Q: The target is a putative surface protein with fasciclin (FAS1) repeats, from Sphingobacteriaceae.

Target sequence: MKKVILSAAFAALIALTNAQAQTADSTQANATAQPTQAAPTGDVTQAIGASGYNASLATAIKTAGLETTLKGAGPFTVFAPSDQAFASVPAGDSLLTQQPKLAAALKNHIISGKYSKDDIIKALTAGKGVATLNTIEGGTVTLKVNENKNLELSDAFGNKALVTVFDVEGTNGTVHVINNVLIPKQ

Starting minibinder: MYAGMNKAEALKALNAKYDAIEAELEALMEEAEGTESGDEVDSEYYSNVIDRSWERFLILQLVP

A model of the two together, with the target as the first chain:
Amino acid sequence: MKKVILSAAFAALIALTNAQAQTADSTQANATAQPTQAAPTGDVTQAIGASGYNASLATAIKTAGLETTLKGAGPFTVFAPSDQAFASVPAGDSLLTQQPKLAAALKNHIISGKYSKDDIIKALTAGKGVATLNTIEGGTVTLKVNENKNLELSDAFGNKALVTVFDVEGTNGTVHVINNVLIPKQ
Amino acid sequence: MYAGMNKAEALKALNAKYDAIEAELEALMEEAEGTESGDEVDSEYYSNVIDRSWERFLILQLVP
């Protein structure tokens, strides 16, 4: 039966995880020592601001007037572009300076409902490799494994991003970090 | 495991590791389709895809 094959693959993964943990501890310890899973750490806007990955997004949320929305009951799931993702936005698509478009772009990253890493795996399994999530304005985003075997988030405009850090928890939802900004096309 | 590698070498090693794991899981997904074990195999496959995404992120951030 194939269970032995799964055990061998799992053992190989454990050995590599130990090497990663040692590397992460020497490099990541300062960056990850702050995040705790304490429930009163604050809502998703506070989790975004404290994440160490999303300072540009935190500023954009305030500029767009979405802070009040994201302090609501939720629950929310935010696919939060990293600061490097914002830095990679071409100058012609610089939404941070175009107020009317900023709020729409940010809402394209906010999902209605709480979807942890485990919830995403369940949704991919149930959807036979495709998970469809609804944004707070009723739009859709999809998660699937792309041609490079990475988990890829797509929107209705053809934007694509990879999910890189999972389960940054807030009191009213969950944040996942992505490596690109999902900018709606006009 | 990635000590002494540049980014390109580390990414190649990462992909070799996960390509092998995912090929085994893809074969099991095909064999287990329609069985009770199929969902567990699928879930393990997606978990490994997520792990690759995180390790790729770390390589891009931390490996010179």

A: Every structure and binding outcome here is computed, not measured.

Q: Is the binder mutant E44→R predicted to bind better, worse or the same as the start?

A: About the same, so the start remains the reference, the best design so far. In helix 2, E44 only grazes target L6 and F10. The longer arginine hydrogen-bonds to target N18, and the binder shifts to bring its W54 against target Q34 and P35, with no net benefit.

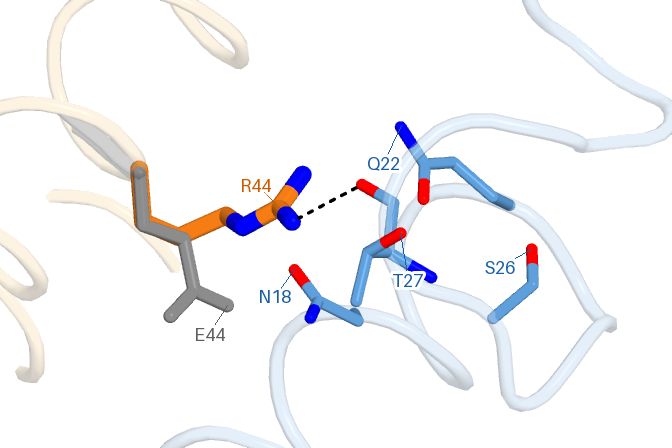
E44→R near target N18, Q22, S26 and T27, with the old binder overlaid on the new pose, the old side chain gray, the new one orange and target residues blue. In every panel, a dashed line is a polar contact in that particular model; the description keeps to bonds found in a majority of the models.

Q: Would one expect E31→Y + W54→N to bind less well than the reference?

A: No, comparable binding is expected, and the reference stays. In helix 1, position 31 trades a salt bridge with target K2 for packing against it. In helix 2, N54 brushes target T164 and V165, where tryptophan brushed only T164. Binder S53 gains a hydrogen bond to the backbone of target V163.

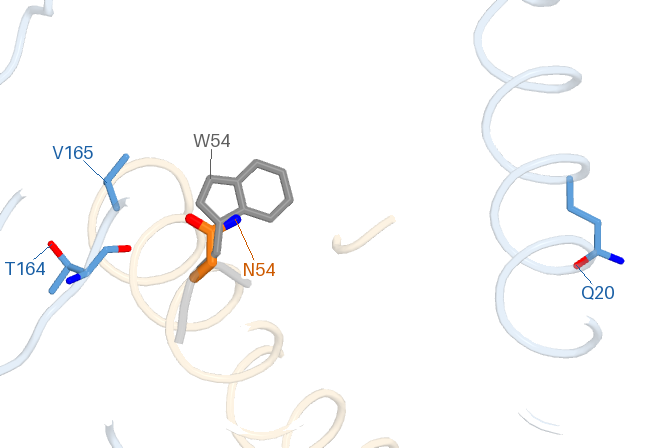
W54→N beside target Q20, T164 and V165.

Q: Does M1→S + S43→D make a better or a worse binder?

A: A far better one by prediction, and it becomes the reference. S43, in helix 2, hardly reaches target I121 and T125, whereas aspartate rests against I121 and hydrogen-bonds to T125. Position 1 makes only glancing contact either way. Binder K17, I21 and L25 also settle against target Q20, T17 and F10, respectively. D43 looks the likelier contributor, but the pair does not separate the two substitutions.

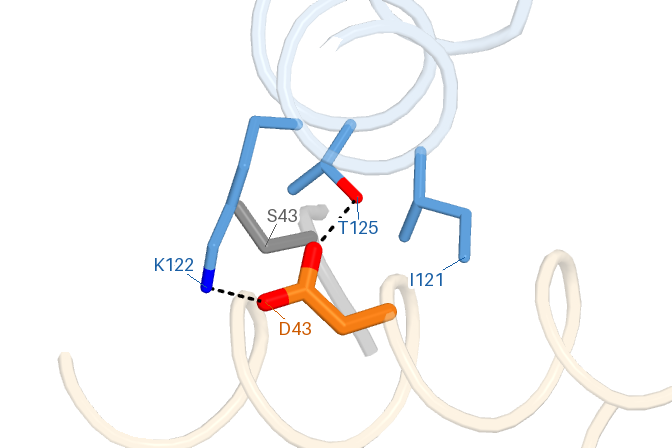
S43→D beside target I121, K122 and T125.

Q: Is W54→Y likely to make the binder stickier?

A: Yes, it is predicted to be stickier, and it is carried forward. Both rings lie against target V165 from helix 2. The smaller, more polar tyrosine may fit that spot more comfortably, but the contacts do not explain the gain.

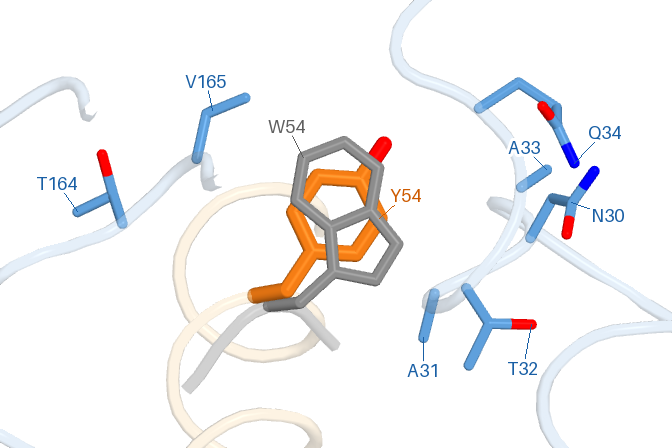
W54→Y near target T164, V165 and the stretch from N30 to Q34.

Q: Is K17→L + D51→E better, worse or the same as the reference?

A: Far worse in predicted binding, so it is dropped. Position 17, in helix 1, swaps a faint contact with target Q20 for one with target S7, while position 51, in helix 2, loses its light touch on target T32. The binder moves, but these small contact changes leave so large a loss unexplained.

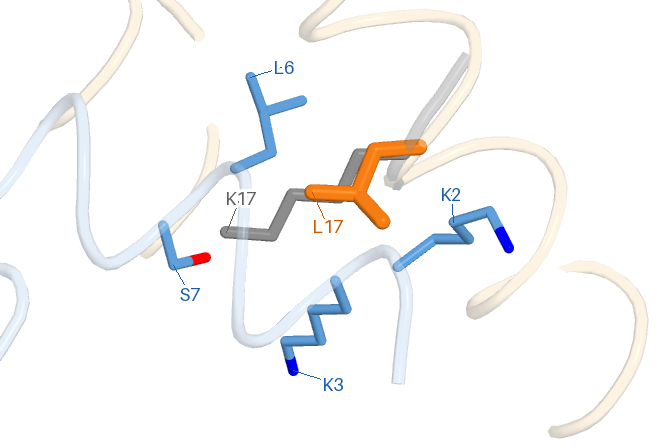
K17→L near target K2, K3, L6 and S7, with the old binder overlaid on the new pose.

Q: Is S37→R predicted to bind less well than the reference?

A: No, better binding is predicted, and this is the new reference. In helix 2, serine skims target L6, while arginine finds no lasting partner on the target. The binder repositions, so the benefit may be indirect.

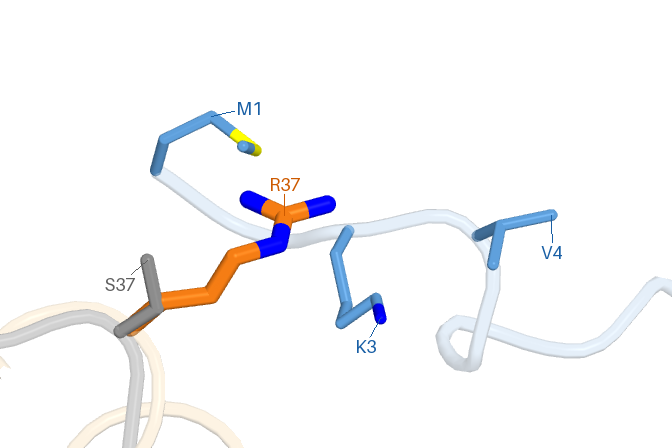
S37→R near target M1, K3 and V4, with the old binder superimposed on the new pose.

Q: Does S1→N + Y46→L turn this into a better or a worse binder?

A: A far worse one, as modelled, and the reference holds. Y46, in helix 2, nestles among target I121, L124, T125, G129 and V145 and hydrogen-bonds to the G129 backbone. Leucine, shorter and without a hydroxyl, keeps only I121 and L124. Binder D43 also loses its salt bridge to target K122 and a hydrogen bond to target T125. Position 1 has no stable contact either way, so losing the tyrosine is the likelier cause.

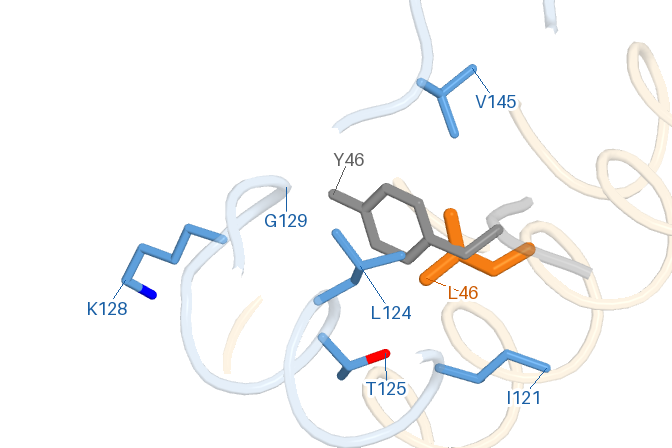
Y46→L among target I121, L124, T125, G129 and V145.

Q: Is S53→Y + F57→Q likely to be stickier toward the target?

A: No, it is predicted to be less sticky and is set aside. Both positions are in helix 2. F57 lies across target Y53, T164 and V165, and the polar glutamine holds none of them. Binder position 53 gives up a hydrogen bond to the backbone of target L151 to lean on target T164. Either change could be responsible.

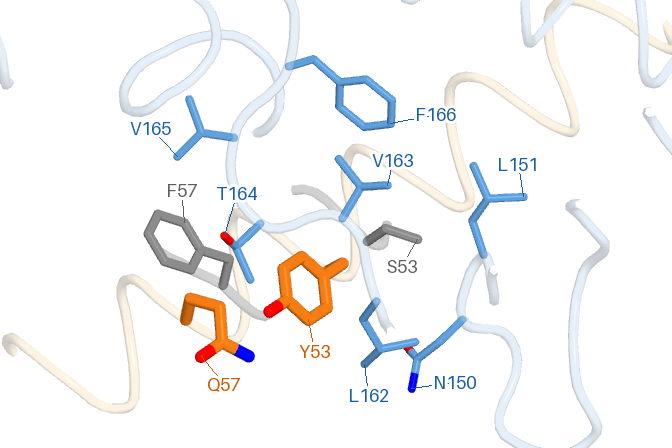
S53→Y + F57→Q near target N150, L151, T164 and V165.

Q: How does E22→F + A32→Y compare with the reference?

A: It is predicted to bind better, and both substitutions are kept. In helix 1, E22 scarcely meets target K149, while phenylalanine packs against it, as a ring can along a lysine's hydrocarbon chain. Position 32 has no settled contact before or after. Binder Y45 and R52 gain hydrogen bonds to K149, and binder E24 meets target L6, although Y46 lets go of target G129.

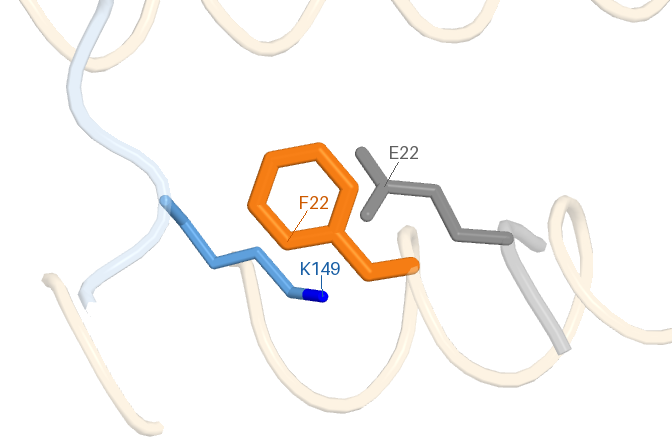
E22→F beside target K149.

Q: Would one expect Y46→T + R52→M to bind less well?

A: Yes, it is predicted to bind less well, so neither substitution is kept. Of the tyrosine's target partners I121, L124, T125 and V145, the small threonine reaches only I121. Further along helix 2, methionine cannot replace arginine's hydrogen bonds to target N150 and the K149 backbone. Both losses may matter, and the result again fits a preference for a large ring at 46.

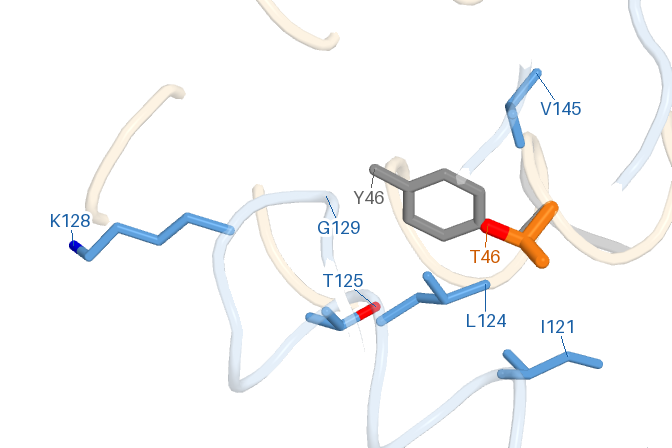
Y46→T among target I121, L124, T125 and V145.

Q: Does F22→K make the binder better or worse?

A: Worse, by prediction, and F22 stays. Lysine still lies against target K149, but puts a positive charge beside another, and binder Y45 loses its hydrogen bond there. This single substitution suggests that the uncharged ring itself is useful at 22.

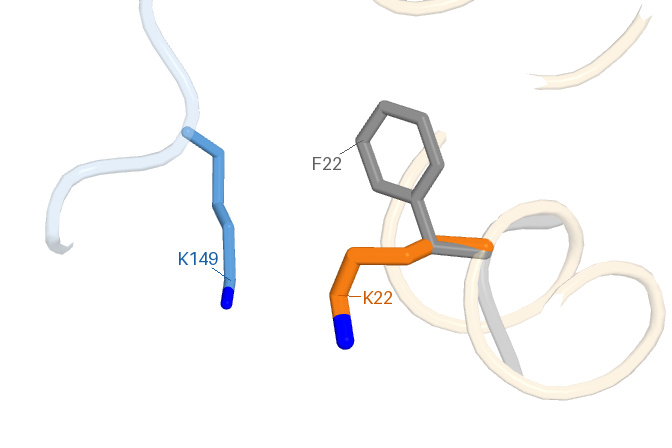
F22→K beside target K149, with the old binder overlaid on the new pose.

Q: Is E24→Y + I50→M likely to tighten binding?

A: No, predicted binding is about unchanged, and the reference stands. In helix 1, position 24 moves from target L6 to F10 and I14. In helix 2, methionine keeps isoleucine's target partners K117, I121 and F166 and adds I120 and L151. Binder D51 also gains a salt bridge to target K117. Extra contacts need not improve a design.

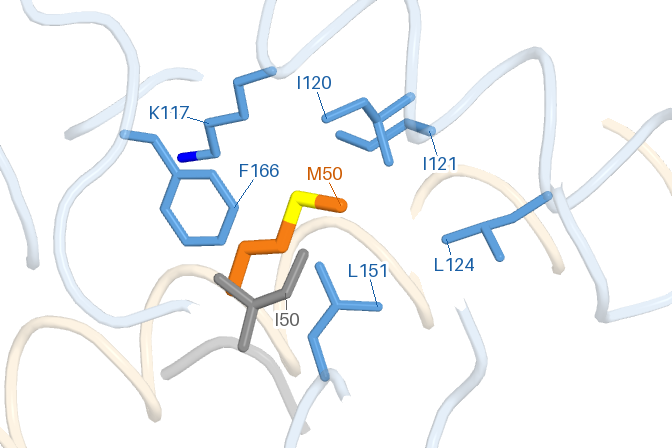
I50→M among target K117, I120, I121, L151 and F166.

Q: Is E26→R better, worse or the same for binding?

A: About the same in the prediction, so E26 stays. A salt bridge from helix 1 to target K149 gives way to two nearby positive charges, and binder Y45 loses its bond to K149. New hydrogen bonds, from binder Y46 to the target G129 backbone and from binder Q61 to target Q84, may compensate.

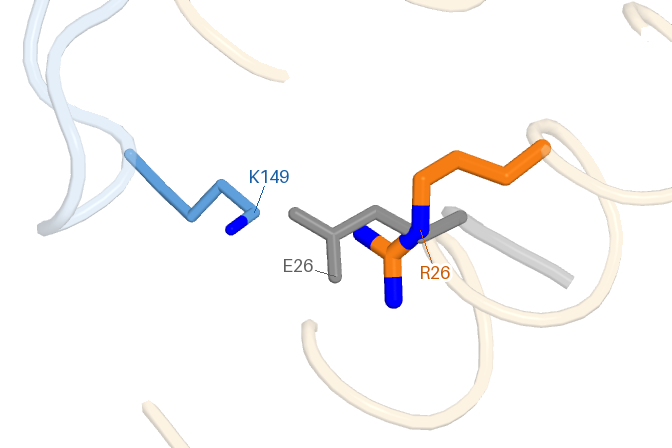
E26→R beside target K149.

Q: Would a loss of binding be expected with I21→D?

A: No, comparable binding is expected, and the reference is unchanged. This helix 1 position has no persistent target contact in either the reference or the mutant, which may be why it accepts a charge. Binder Y45 trades its bond to target K149 for packing against target V145.

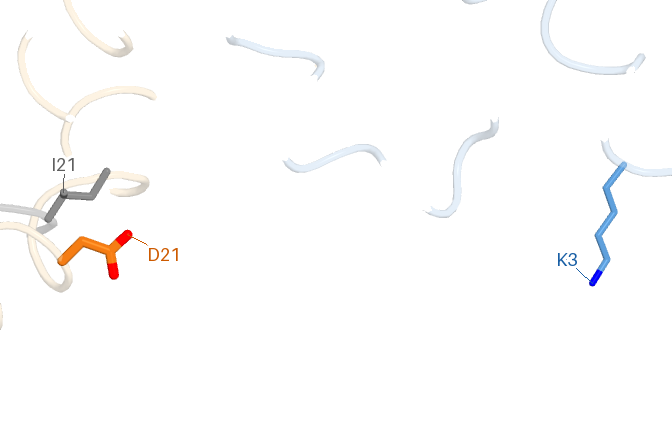
I21→D near target K3.

Q: Does V41→Y + D43→F give a better or a worse binder?

A: A worse one, as computed, and it is dropped. In helix 2, V41 touches target F10, but the bulkier tyrosine finds no firm contact. F43 still meets target I121, yet cannot form aspartate's salt bridge to target K122 or its hydrogen bond to target T125. That fits a polar role for 43, though the change at 41 may share the blame.

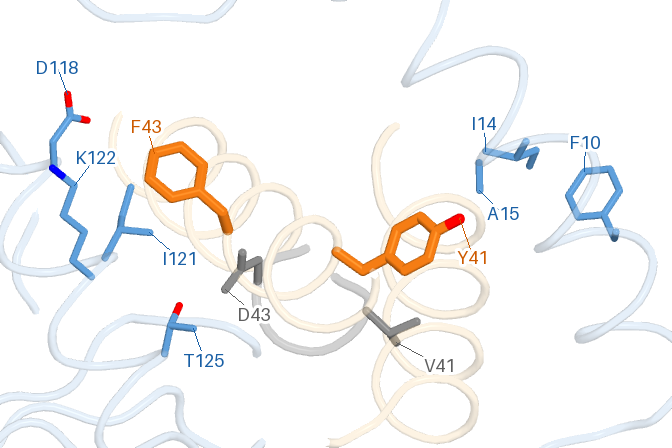
V41→Y + D43→F near target F10, I14, I121, K122 and T125.

Q: Is E24→A likely to make the binder stickier?

A: No, predicted binding stays much the same, and E24 is retained. The short alanine loses glutamate's contact with target L6, which suggests that this helix 1 contact contributes little.

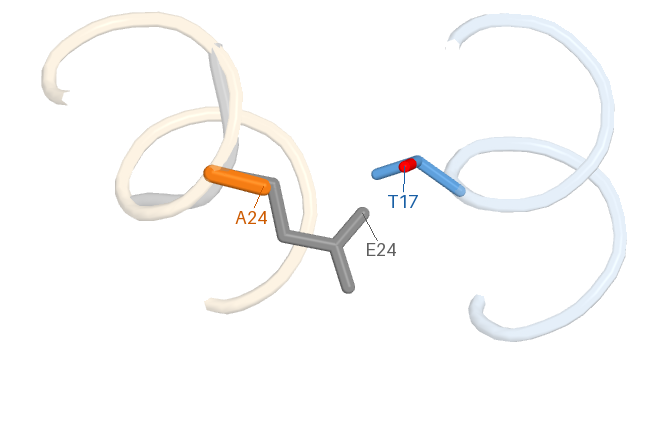
E24→A near target T17, with the old binder superimposed on the new pose.

Q: Is I21→L better, worse or the same as the reference?

A: About the same by prediction, so the reference stays. Neither of these similar hydrophobic side chains engages the target consistently from helix 1. Binder E24 slips off target L6, again without evident cost.

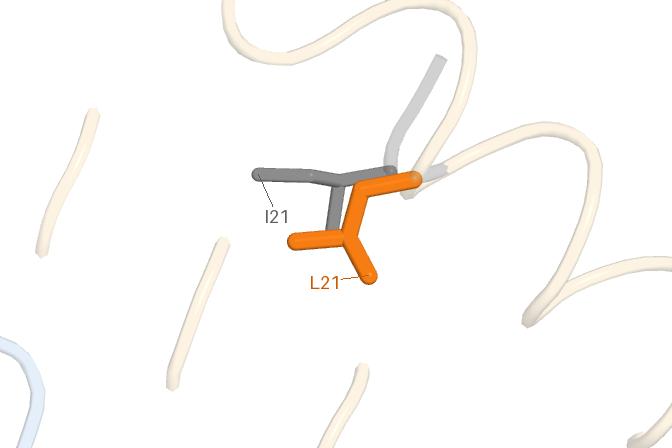
I21→L with the old binder overlaid on the new pose and no target residue close enough to be drawn.

Q: Which design is best overall?

A: The one carrying M1→S + E22→F + A32→Y + S37→R + S43→D + W54→Y. It is predicted to bind far better than the start, and its interface is modelled with confidence.

Its sequence: SYAGMNKAEALKALNAKYDAIFAELEALMEEYEGTERGDEVDDEYYSNVIDRSYERFLILQLVP

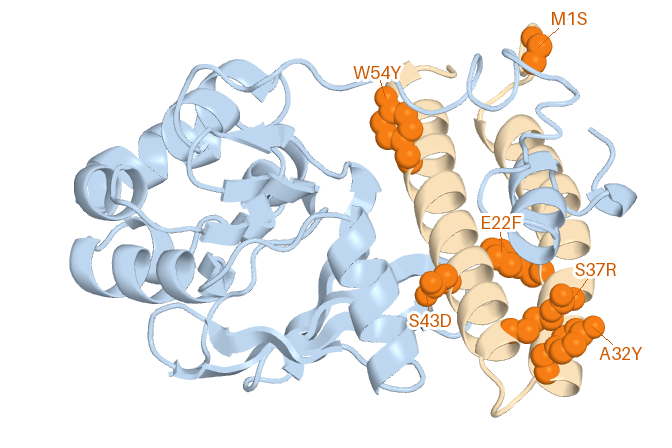
The whole final complex, with the target pale blue, the binder pale orange and the side chains that differ from the start as orange spheres.

Q: What does this target want from a binder?

A: The predictions favor an interface carried mainly by helix 2. They favor tyrosine at 46, spanning target I121, L124, T125 and V145, and aspartate at 43, pairing with target K122 and T125. Rings suit the area around target V165, with phenylalanine at 57 and tyrosine over tryptophan at 54. Between these, hydrophobic V49 meets target V145 and L151, I50 meets target I121 and F166, and R52 donates hydrogen bonds to target K149 and N150. On helix 1, the predictions favor phenylalanine at 22 against target K149, while L25 and L28 cover target F10. They also prefer arginine to serine at binder position 37, though no direct contact explains it.

Binder positions 21, 24 and 26 tolerate the substitutions tried. The predictions disfavor lysine at 22, smaller side chains at 46, a hydrophobic ring at 43 and glutamine at 57, though all but the first rest on paired substitutions. They also strongly disfavor K17→L + D51→E, so a position with little target contact is not automatically free to change.